# Side-chain changes in an antibody Fv modelled against a helix-hairpin-helix protein

A valine projecting from a target helix lay at the centre of the binding site, ringed by side chains from both the heavy and light chains of an antibody Fv. The target was a helix-hairpin-helix domain-containing protein from Gammaproteobacteria. All structures and binding effects described here were predicted by a model, and experiments might show otherwise.

Target sequence: MTLSLGALAATVNINAADAETLSKELKGIGPVKAAAIVEYRKHHGAFSSPDQLTQVEGIGVKLLELNRARIVVREQE

Starting Fv: VH: QVQLQESGPGLVKPSETLSLTCTVSGSSFSNSFFHWVRQPPGKGLEGLGVIMPSASEYYNSALMSRVTISKDNSKSQVSLKMSSLTAADTAVYYCARVSVYDEIFVWGQGTTVTVSS VL: DIQMTQSPSSLSASLGDRVTISCSASQGEYKYFNWYQQKPDGTVKLLIYYASNLASGVPSRFSGSGSGTDYTLTISSLQPEDIATYYCQQWSVYSSTFGGGTKLEIK

This is the structural model for those sequences.
Amino acid sequence: MTLSLGALAATVNINAADAETLSKELKGIGPVKAAAIVEYRKHHGAFSSPDQLTQVEGIGVKLLELNRARIVVREQE
Amino acid sequence: QVQLQESGPGLVKPSETLSLTCTVSGSSFSNSFFHWVRQPPGKGLEGLGVIMPSASEYYNSALMSRVTISKDNSKSQVSLKMSSLTAADTAVYYCARVSVYDEIFVWGQGTTVTVSS
Amino acid sequence: DIQMTQSPSSLSASLGDRVTISCSASQGEYKYFNWYQQKPDGTVKLLIYYASNLASGVPSRFSGSGSGTDYTLTISSLQPEDIATYYCQQWSVYSSTFGGGTKLEIK
């Protein structure tokens, strides 16, 4: 009994995922907020850290913290 | 409270280009999504396209060859252009706005466009 | 392409009746679903958003239900002011698709 649930948890790359994937995978992020994430990175450049998600209008610290464990800004190896 | 007001010509001729403007007040403009929707007489509502805060555009595939949506953040205006008009383009045209905060459409009052010789 | 089938296309009912209008999408999970009322003057009013949430200022006799591809608008007790055409809408930030409408009349 050594397999942890954390090892099976989905992560989402907020620099690569499309709006549909973002809205499916991120809690409290619906179609409009997901599209806002995609639009933000198109015009301001890639997120360098998960903390920058709060720069997206409509996404505050509460939504960031709700999702922090599942957010990555680059692919895991 | 956001308000949207469509404006443009009431009567246009076939084969010409329709130009409509939606002026937005009472809310932040640059961070909103804007839809154009029309309703021909006695028929249902039809989405024409969407412009995003980034100015990226998405169109109804049936109309995309003839429709262009644009915006001007400094004037808080969204524009619709539709080329090659026919009588089938006679309709009431609406703009609508979606906010990232409440994710609800706020509709303009509509403007009637008649395409006739 | 997504298609919205709304039924019935017209409906006649008596005051106080429970009225049900249905809408079915060919595809549609993970999209927003709204109901609208259009009065004879052309004004479009949001009734229900997110399938079941009552919009501000809308009487509680209106309700929405459904998920996935099948949705229902219900008027629990029909009132004279409910004479209108009702539309369903499925939307994302990339597009908006509407049902064909249901014209509601009072007997």

Residues were numbered sequentially along each chain, not by an antibody convention. Each mutant was made from, and compared with, the best design so far, called the working design.

## 1. Heavy Ser54 to Thr and heavy Ser99 to Gly

Changing heavy Ser54 to Thr and heavy Ser99 to Gly reduced predicted binding. In CDR-H2, Ser54 had hydrogen-bonded to target Glu39 and rested against target His43, whereas Ser99 in CDR-H3 had only grazed the central valine, target Val32. Threonine adds a branch near the backbone and glycine loosens a loop, but the mutant could not be placed reliably and neither change could be singled out.

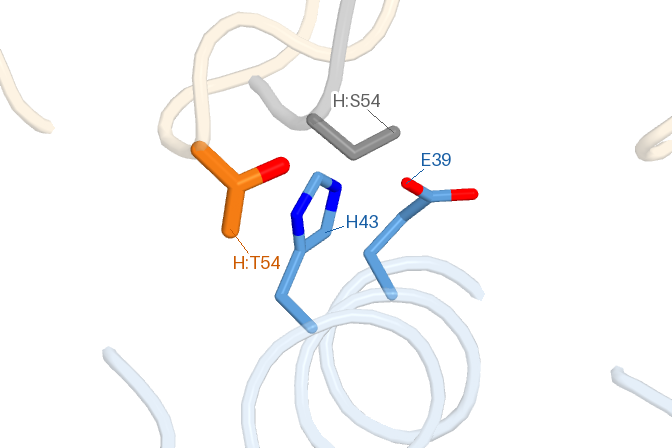
Heavy Ser54 to Thr beside target Glu39 and His43, with the old side chain in gray, the new one in orange and target residues in blue. In every panel, a dashed line is a polar contact in that particular model; the text counts only contacts that most of the models share.

## 2. Heavy Ser54 to Asn

With heavy Ser54 changed to Asn, the modelled interaction got weaker. Asparagine can also form hydrogen bonds, so its amide may have lacked the geometry with which the serine hydroxyl met target Glu39. No dependable model of the complex was available to check this.

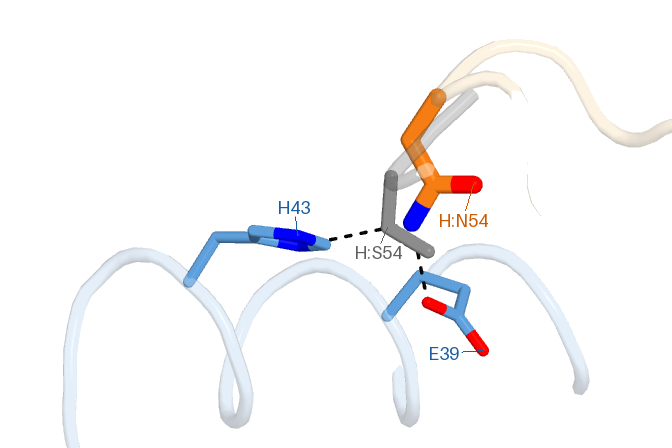
Heavy Ser54 to Asn, shown with target Glu39 and His43.

## 3. Heavy Met52 to His and heavy Tyr58 to Arg

Heavy Met52 to His, combined with heavy Tyr58 to Arg, was predicted to be deleterious. Of these CDR-H2 residues, Met52 had lain against target Glu39, and Tyr58 had brushed target Glu39 and Lys42. A rigid ring may have fitted less well than flexible methionine, or arginine may have been repelled by the lysine. The mutant's position on the target remained uncertain.

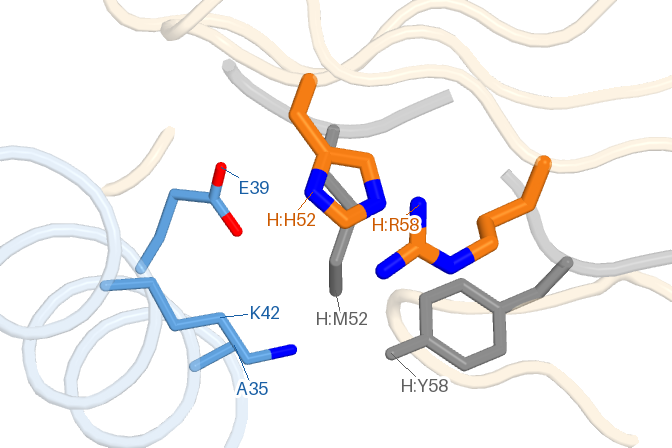
Heavy Met52 to His and heavy Tyr58 to Arg near target Ala35, Glu39 and Lys42.

## 4. Heavy Ser56 to Thr and light Tyr94 to Lys

Changing heavy Ser56 to Thr and light Tyr94 to Lys left predicted binding essentially unchanged, and the pair was not kept. Ser56 in CDR-H2 had skimmed target Glu39, Lys42 and His43, and threonine retained only a faint contact with Glu39. In CDR-L3, lysine gave up the tyrosine's marginal contact with target Ala19. Elsewhere, light Glu29 came near the like-charged target Glu20. Both changed residues probably had little to lose in this design.

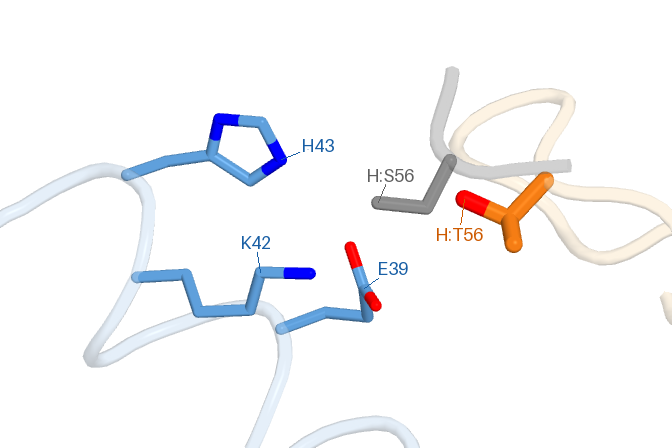
Heavy Ser56 to Thr alongside target Glu39, Lys42 and His43.

## 5. Heavy Val98 to Asp

The single change of heavy Val98 to Asp was expected to hurt binding. This CDR-H3 valine had made a nonpolar contact with target Val32. The mutant yielded no trustworthy complex, but a likely cost was stripping water from a carboxylate next to a side chain that could offer it no hydrogen bond.

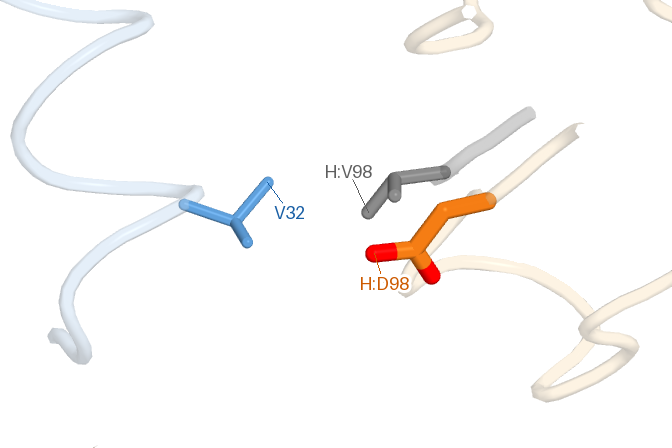
Heavy Val98 to Asp at target Val32, with the mutant superimposed on the earlier design's pose.

## 6. Heavy Tyr101 to Arg and light Tyr32 to Phe

When heavy Tyr101 was changed to Arg and light Tyr32 to Phe, predicted binding was reduced. Tyr101 in CDR-H3 had hydrogen-bonded to target Glu57 and lain against target Gly58, while Tyr32 in CDR-L1 had leaned on target Pro31. Arginine could in principle pair with the glutamate, but no reliable arrangement emerged, and the loss of either tyrosine could have been responsible.

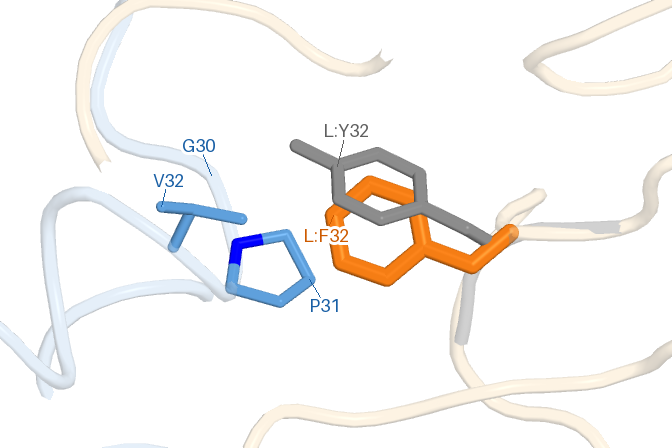
Light Tyr32 to Phe near target Gly30, Pro31 and Val32, overlaid on the earlier design's pose.

## 7. Heavy Tyr101 to Val and light Tyr32 to Arg

Heavy Tyr101 to Val together with light Tyr32 to Arg weakened the modelled interaction. These changes removed the aromatic rings that had met target Gly58 and Pro31. Flat rings often sit well on glycine and proline, which may explain the result, although the new contacts could not be established.

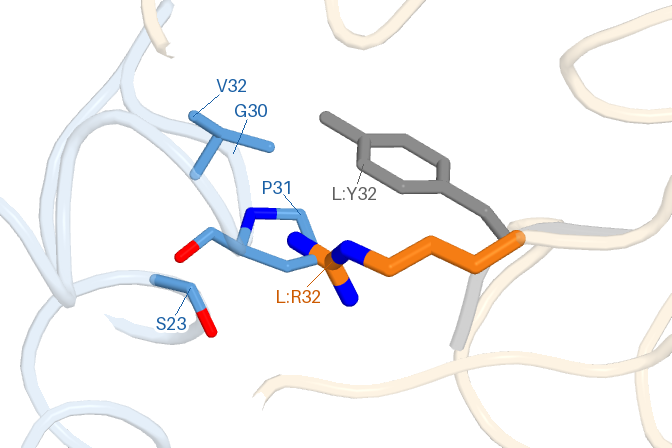
Light Tyr32 to Arg, placed on the earlier design's pose, with target Ser23, Gly30, Pro31 and Val32.

## 8. Heavy Ser54 to Glu and heavy Val100 to Leu

The mutant carrying heavy Ser54 to Glu and heavy Val100 to Leu showed reduced predicted binding. Val100 in CDR-H3 had fitted against target Val32 and Glu57, with its backbone hydrogen-bonded to target Lys33. Leucine may have crowded this space, or the new glutamate may have been repelled by target Glu39. The complex was too uncertain to distinguish these possibilities.

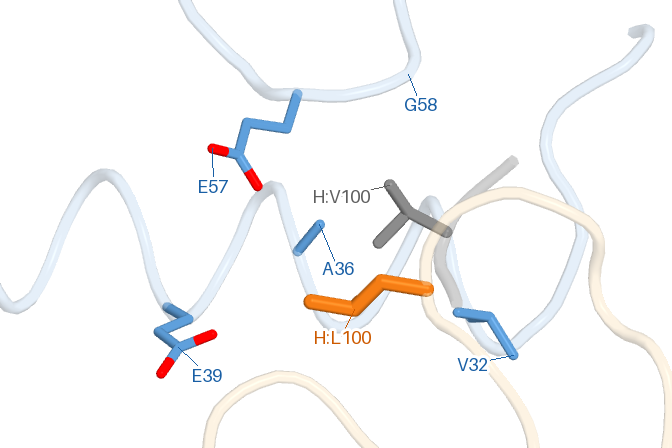
Heavy Val100 to Leu among target Val32, Ala36, Glu39, Glu57 and Gly58.

## 9. Heavy Pro53 to Leu and light Trp91 to Gln

Changing heavy Pro53 to Leu and light Trp91 to Gln improved predicted binding, and both changes entered the working design. Pro53 in CDR-H2 had made no lasting target contact, whereas leucine just reached target Ala36 and Glu57. In CDR-L3, the packing of Trp91 against target Val32 gave way to glancing contacts with target Pro31 and Val32.

Elsewhere, the backbone of heavy Tyr101 gained a hydrogen bond to target Lys33, and heavy Asn31 lost one to target Glu57. These contacts did not clearly explain the gain. Removing a rigid proline or a bulky tryptophan may have let the loops settle differently.

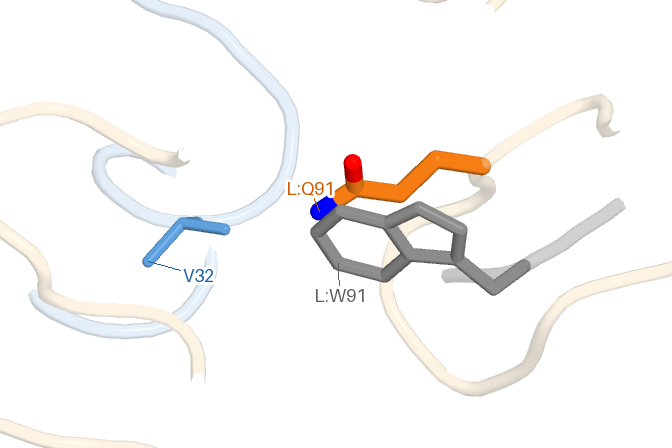
Light Trp91 to Gln next to target Val32.

## 10. Heavy Ser56 to Ile and heavy Glu103 to Leu

Heavy Ser56 to Ile, paired with heavy Glu103 to Leu, was predicted to be strongly deleterious. In the working design, Ser56 now hydrogen-bonded to target Glu39. Glu103 in CDR-H3 lay against target Gly30 and Val32 and held target Lys33 through both a salt bridge and a hydrogen bond to its backbone. Hydrocarbon side chains can supply none of these polar bonds, a plausible reason why the mutant found no well-defined position.

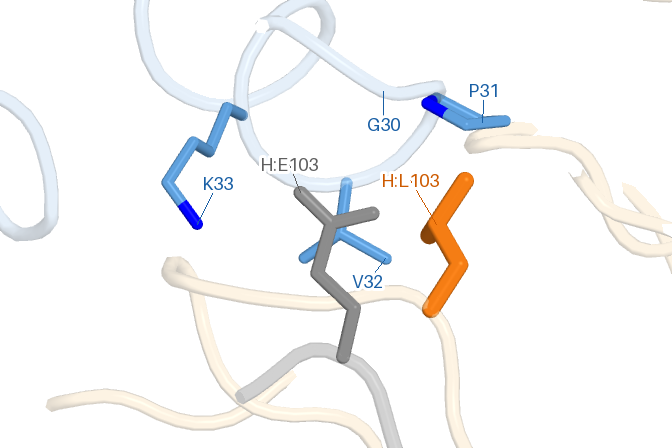
Heavy Glu103 to Leu with target Gly30, Pro31, Val32 and Lys33, superimposed on the earlier design's pose.

## 11. Heavy Asn31 to Arg and heavy Tyr58 to Asp

After heavy Asn31 was changed to Arg and heavy Tyr58 to Asp, the modelled interaction got weaker. Asn31 in CDR-H1 had rested on target Glu57, and Tyr58 had lain just within reach of target Glu39. Aspartate may have been repelled by Glu39, or arginine may have fitted poorly despite its complementary charge. The placement of the mutant was unresolved.

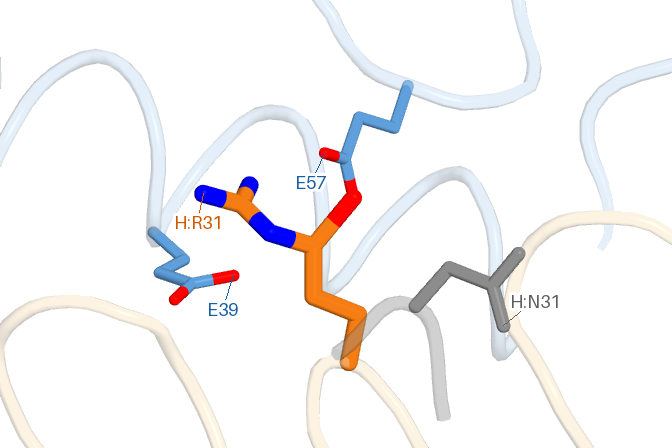
Heavy Asn31 to Arg, shown with target Glu39 and Glu57.

## 12. Light Tyr32 to Asp and light Tyr94 to Phe

Changing light Tyr32 to Asp and light Tyr94 to Phe greatly reduced predicted binding. Tyr32 had covered target Gly30 and Pro31, whereas Tyr94 had only brushed target Ala19 and Val38. Exchanging a packed ring for a small charged group seemed the likelier cause, but the changes were not tested apart and gave no credible complex.

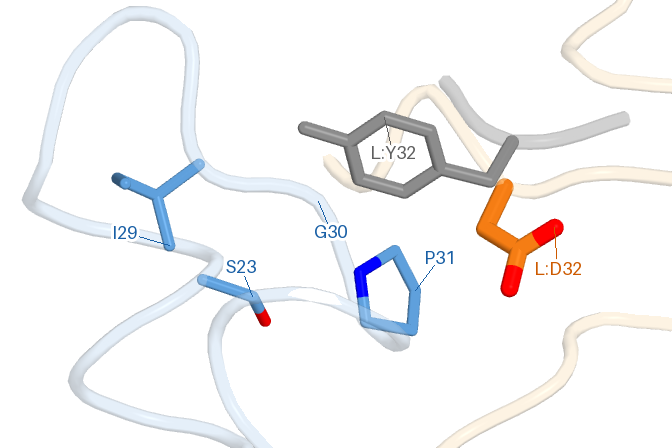
Light Tyr32 to Asp near target Ser23, Ile29, Gly30 and Pro31.

## 13. Heavy Glu103 to Leu and light Tyr30 to Ser

Heavy Glu103 to Leu with light Tyr30 to Ser was expected to hurt binding severely. Tyr30 in CDR-L1 had made only slight contact with target Glu20 and Ser23, while Glu103 had paired with target Lys33. The new contacts could not be determined. Both mutants bearing Leu103 suffered large losses, which implicated the glutamate without isolating it.

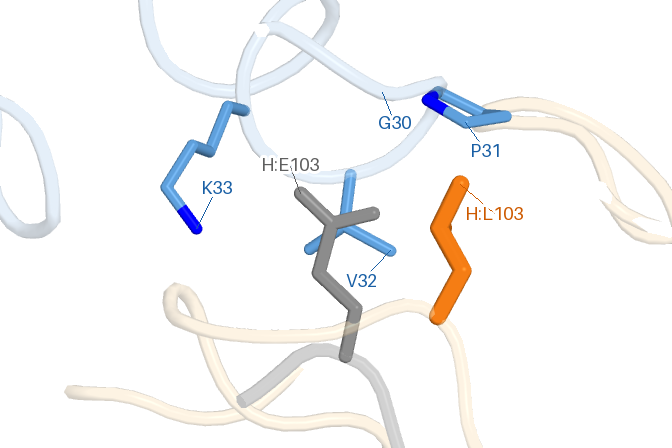
Heavy Glu103 to Leu overlaid on the earlier design's pose, beside target Gly30, Pro31, Val32 and Lys33.

## 14. Heavy Ser56 to Asp

With heavy Ser56 changed to Asp, the modelled interaction got stronger, and this mutant became the working design. Serine had hydrogen-bonded to target Glu39. Aspartate instead formed a salt bridge with target Lys42 and a hydrogen bond with target His43, one helical turn further along. It also sat against the like-charged Glu39, but the new bonds apparently outweighed that repulsion.

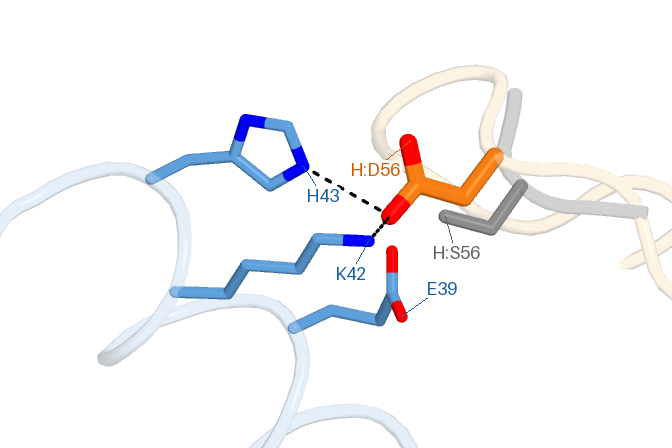
Heavy Ser56 to Asp alongside target Glu39, Lys42 and His43.

## 15. Heavy Val100 to Ala

Changing heavy Val100 to Ala reduced predicted binding. Alanine kept the backbone hydrogen bond to target Lys33 but lost the packing against target Val32 and Glu57, suggesting that valine's methyl groups filled useful space. Heavy Met52 also lost its packing with target Glu39, and heavy Asp56 its hydrogen bond to target His43. New contacts from the heavy Ser54 backbone to target Glu39, and from light Tyr30 to target Lys24, evidently did not compensate.

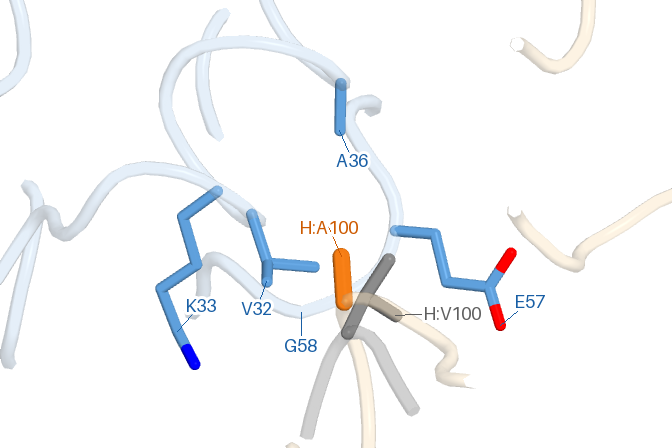
Heavy Val100 to Ala among target Val32, Lys33, Ala36, Glu57 and Gly58.

## 16. Heavy Phe33 to Tyr

Heavy Phe33 to Tyr was predicted to be roughly neutral and was not carried forward. The CDR-H1 ring stayed against target Val32 and Ala35, and the new hydroxyl hydrogen-bonded to the target backbone at Val32 and Ala36. Light Tyr30 also gained a bond to the backbone of target Glu20. The added bonds may only have repaid the cost of removing polar groups from water.

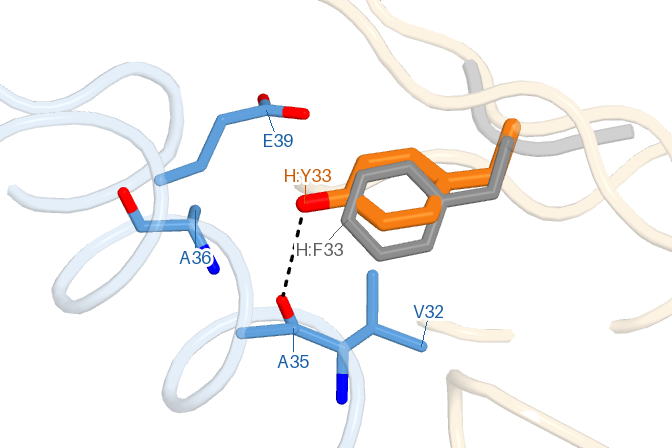
Heavy Phe33 to Tyr near target Val32, Ala35, Ala36 and Glu39.

## 17. Heavy Ser54 to Arg and light Lys31 to Gln

When heavy Ser54 was changed to Arg and light Lys31 to Gln, predicted binding was greatly improved, and both joined the working design. Serine had hydrogen-bonded to target Glu39 and His43. Arginine stretched along target Glu39, Tyr40, His43 and His44 and formed a salt bridge with target Glu57. The backbone from heavy Leu53 through Asp56 now hydrogen-bonded to target Glu39, while heavy Asn31 and Tyr101 gave up their contacts with target Glu57.

Light residue 31 had no persistent target contact before or after. Arginine, with its long stem and charged tip, was therefore the probable source of the gain, although it was not tested alone.

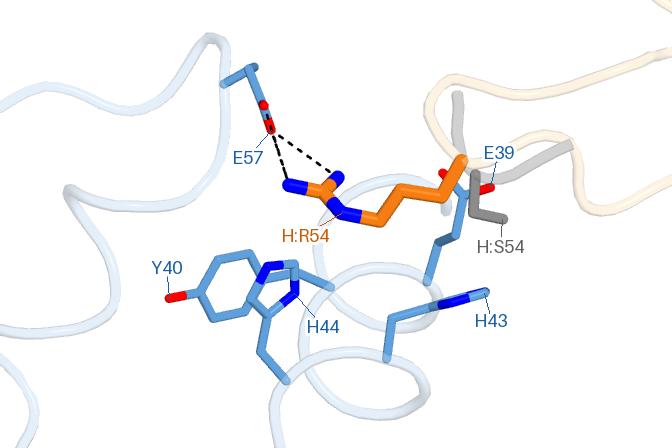
Heavy Ser54 to Arg with target Glu39, Tyr40, His43, His44 and Glu57.

## 18. Heavy Asp56 to Asn

The change of heavy Asp56 to Asn made the modelled interaction much weaker. Asparagine kept the backbone hydrogen bond and packing with target Glu39, but lost the salt bridge to target Lys42 and the hydrogen bond to target His43. Heavy Arg54 also let go of target Tyr40, His44 and Glu57, and heavy Asn31 and Tyr101 returned to that glutamate. Since aspartate and asparagine are nearly the same size, the charge probably helped to seat the whole loop.

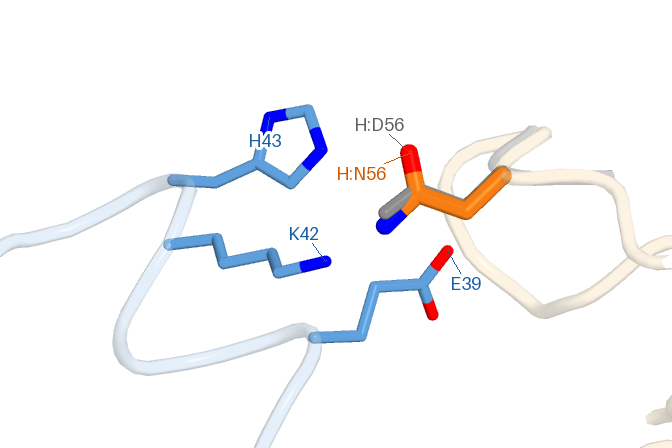
Heavy Asp56 to Asn beside target Glu39, Lys42 and His43.

## The final design

Mutant 17 was the best overall, with a confidently modelled interface and far better predicted binding than the starting Fv. It carried heavy Pro53 to Leu, Ser54 to Arg and Ser56 to Asp, together with light Lys31 to Gln and Trp91 to Gln.

Final Fv: VH: QVQLQESGPGLVKPSETLSLTCTVSGSSFSNSFFHWVRQPPGKGLEGLGVIMLRADEYYNSALMSRVTISKDNSKSQVSLKMSSLTAADTAVYYCARVSVYDEIFVWGQGTTVTVSS VL: DIQMTQSPSSLSASLGDRVTISCSASQGEYQYFNWYQQKPDGTVKLLIYYASNLASGVPSRFSGSGSGTDYTLTISSLQPEDIATYYCQQQSVYSSTFGGGTKLEIK

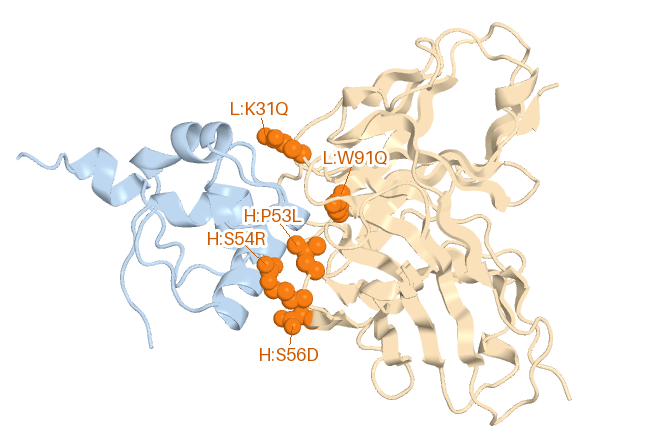
The whole final complex, with the target in pale blue, the Fv in pale orange and side chains that differ from the start as orange spheres.

## What the target favored in a binder

The predictions favored a nonpolar surround for target Val32, supplied by an aromatic ring at heavy 33 (Phe or Tyr) and valines at heavy 98 and 100. Beside it, they favored glutamate at heavy 103 to engage target Lys33 and the backbone at the start of the helix. Tyrosines at light 32 and heavy 101 covered target Pro31 and Gly58, respectively. Support for this glutamate and these tyrosines came only from paired changes, as did that for heavy Leu53 and light Gln91.

In CDR-H2, the preferred arrangement combined a backbone cradling target Glu39 with an arginine at heavy 54 reaching target Glu57 and an aspartate at heavy 56 engaging target Lys42 and His43. The clearest things to avoid were an acid at heavy 98, a smaller side chain at heavy 100, asparagine at heavy 54 and loss of the negative charge at heavy 56. Less directly, the predictions also argued against a nonpolar residue at heavy 103 and against removing the ring at light 32.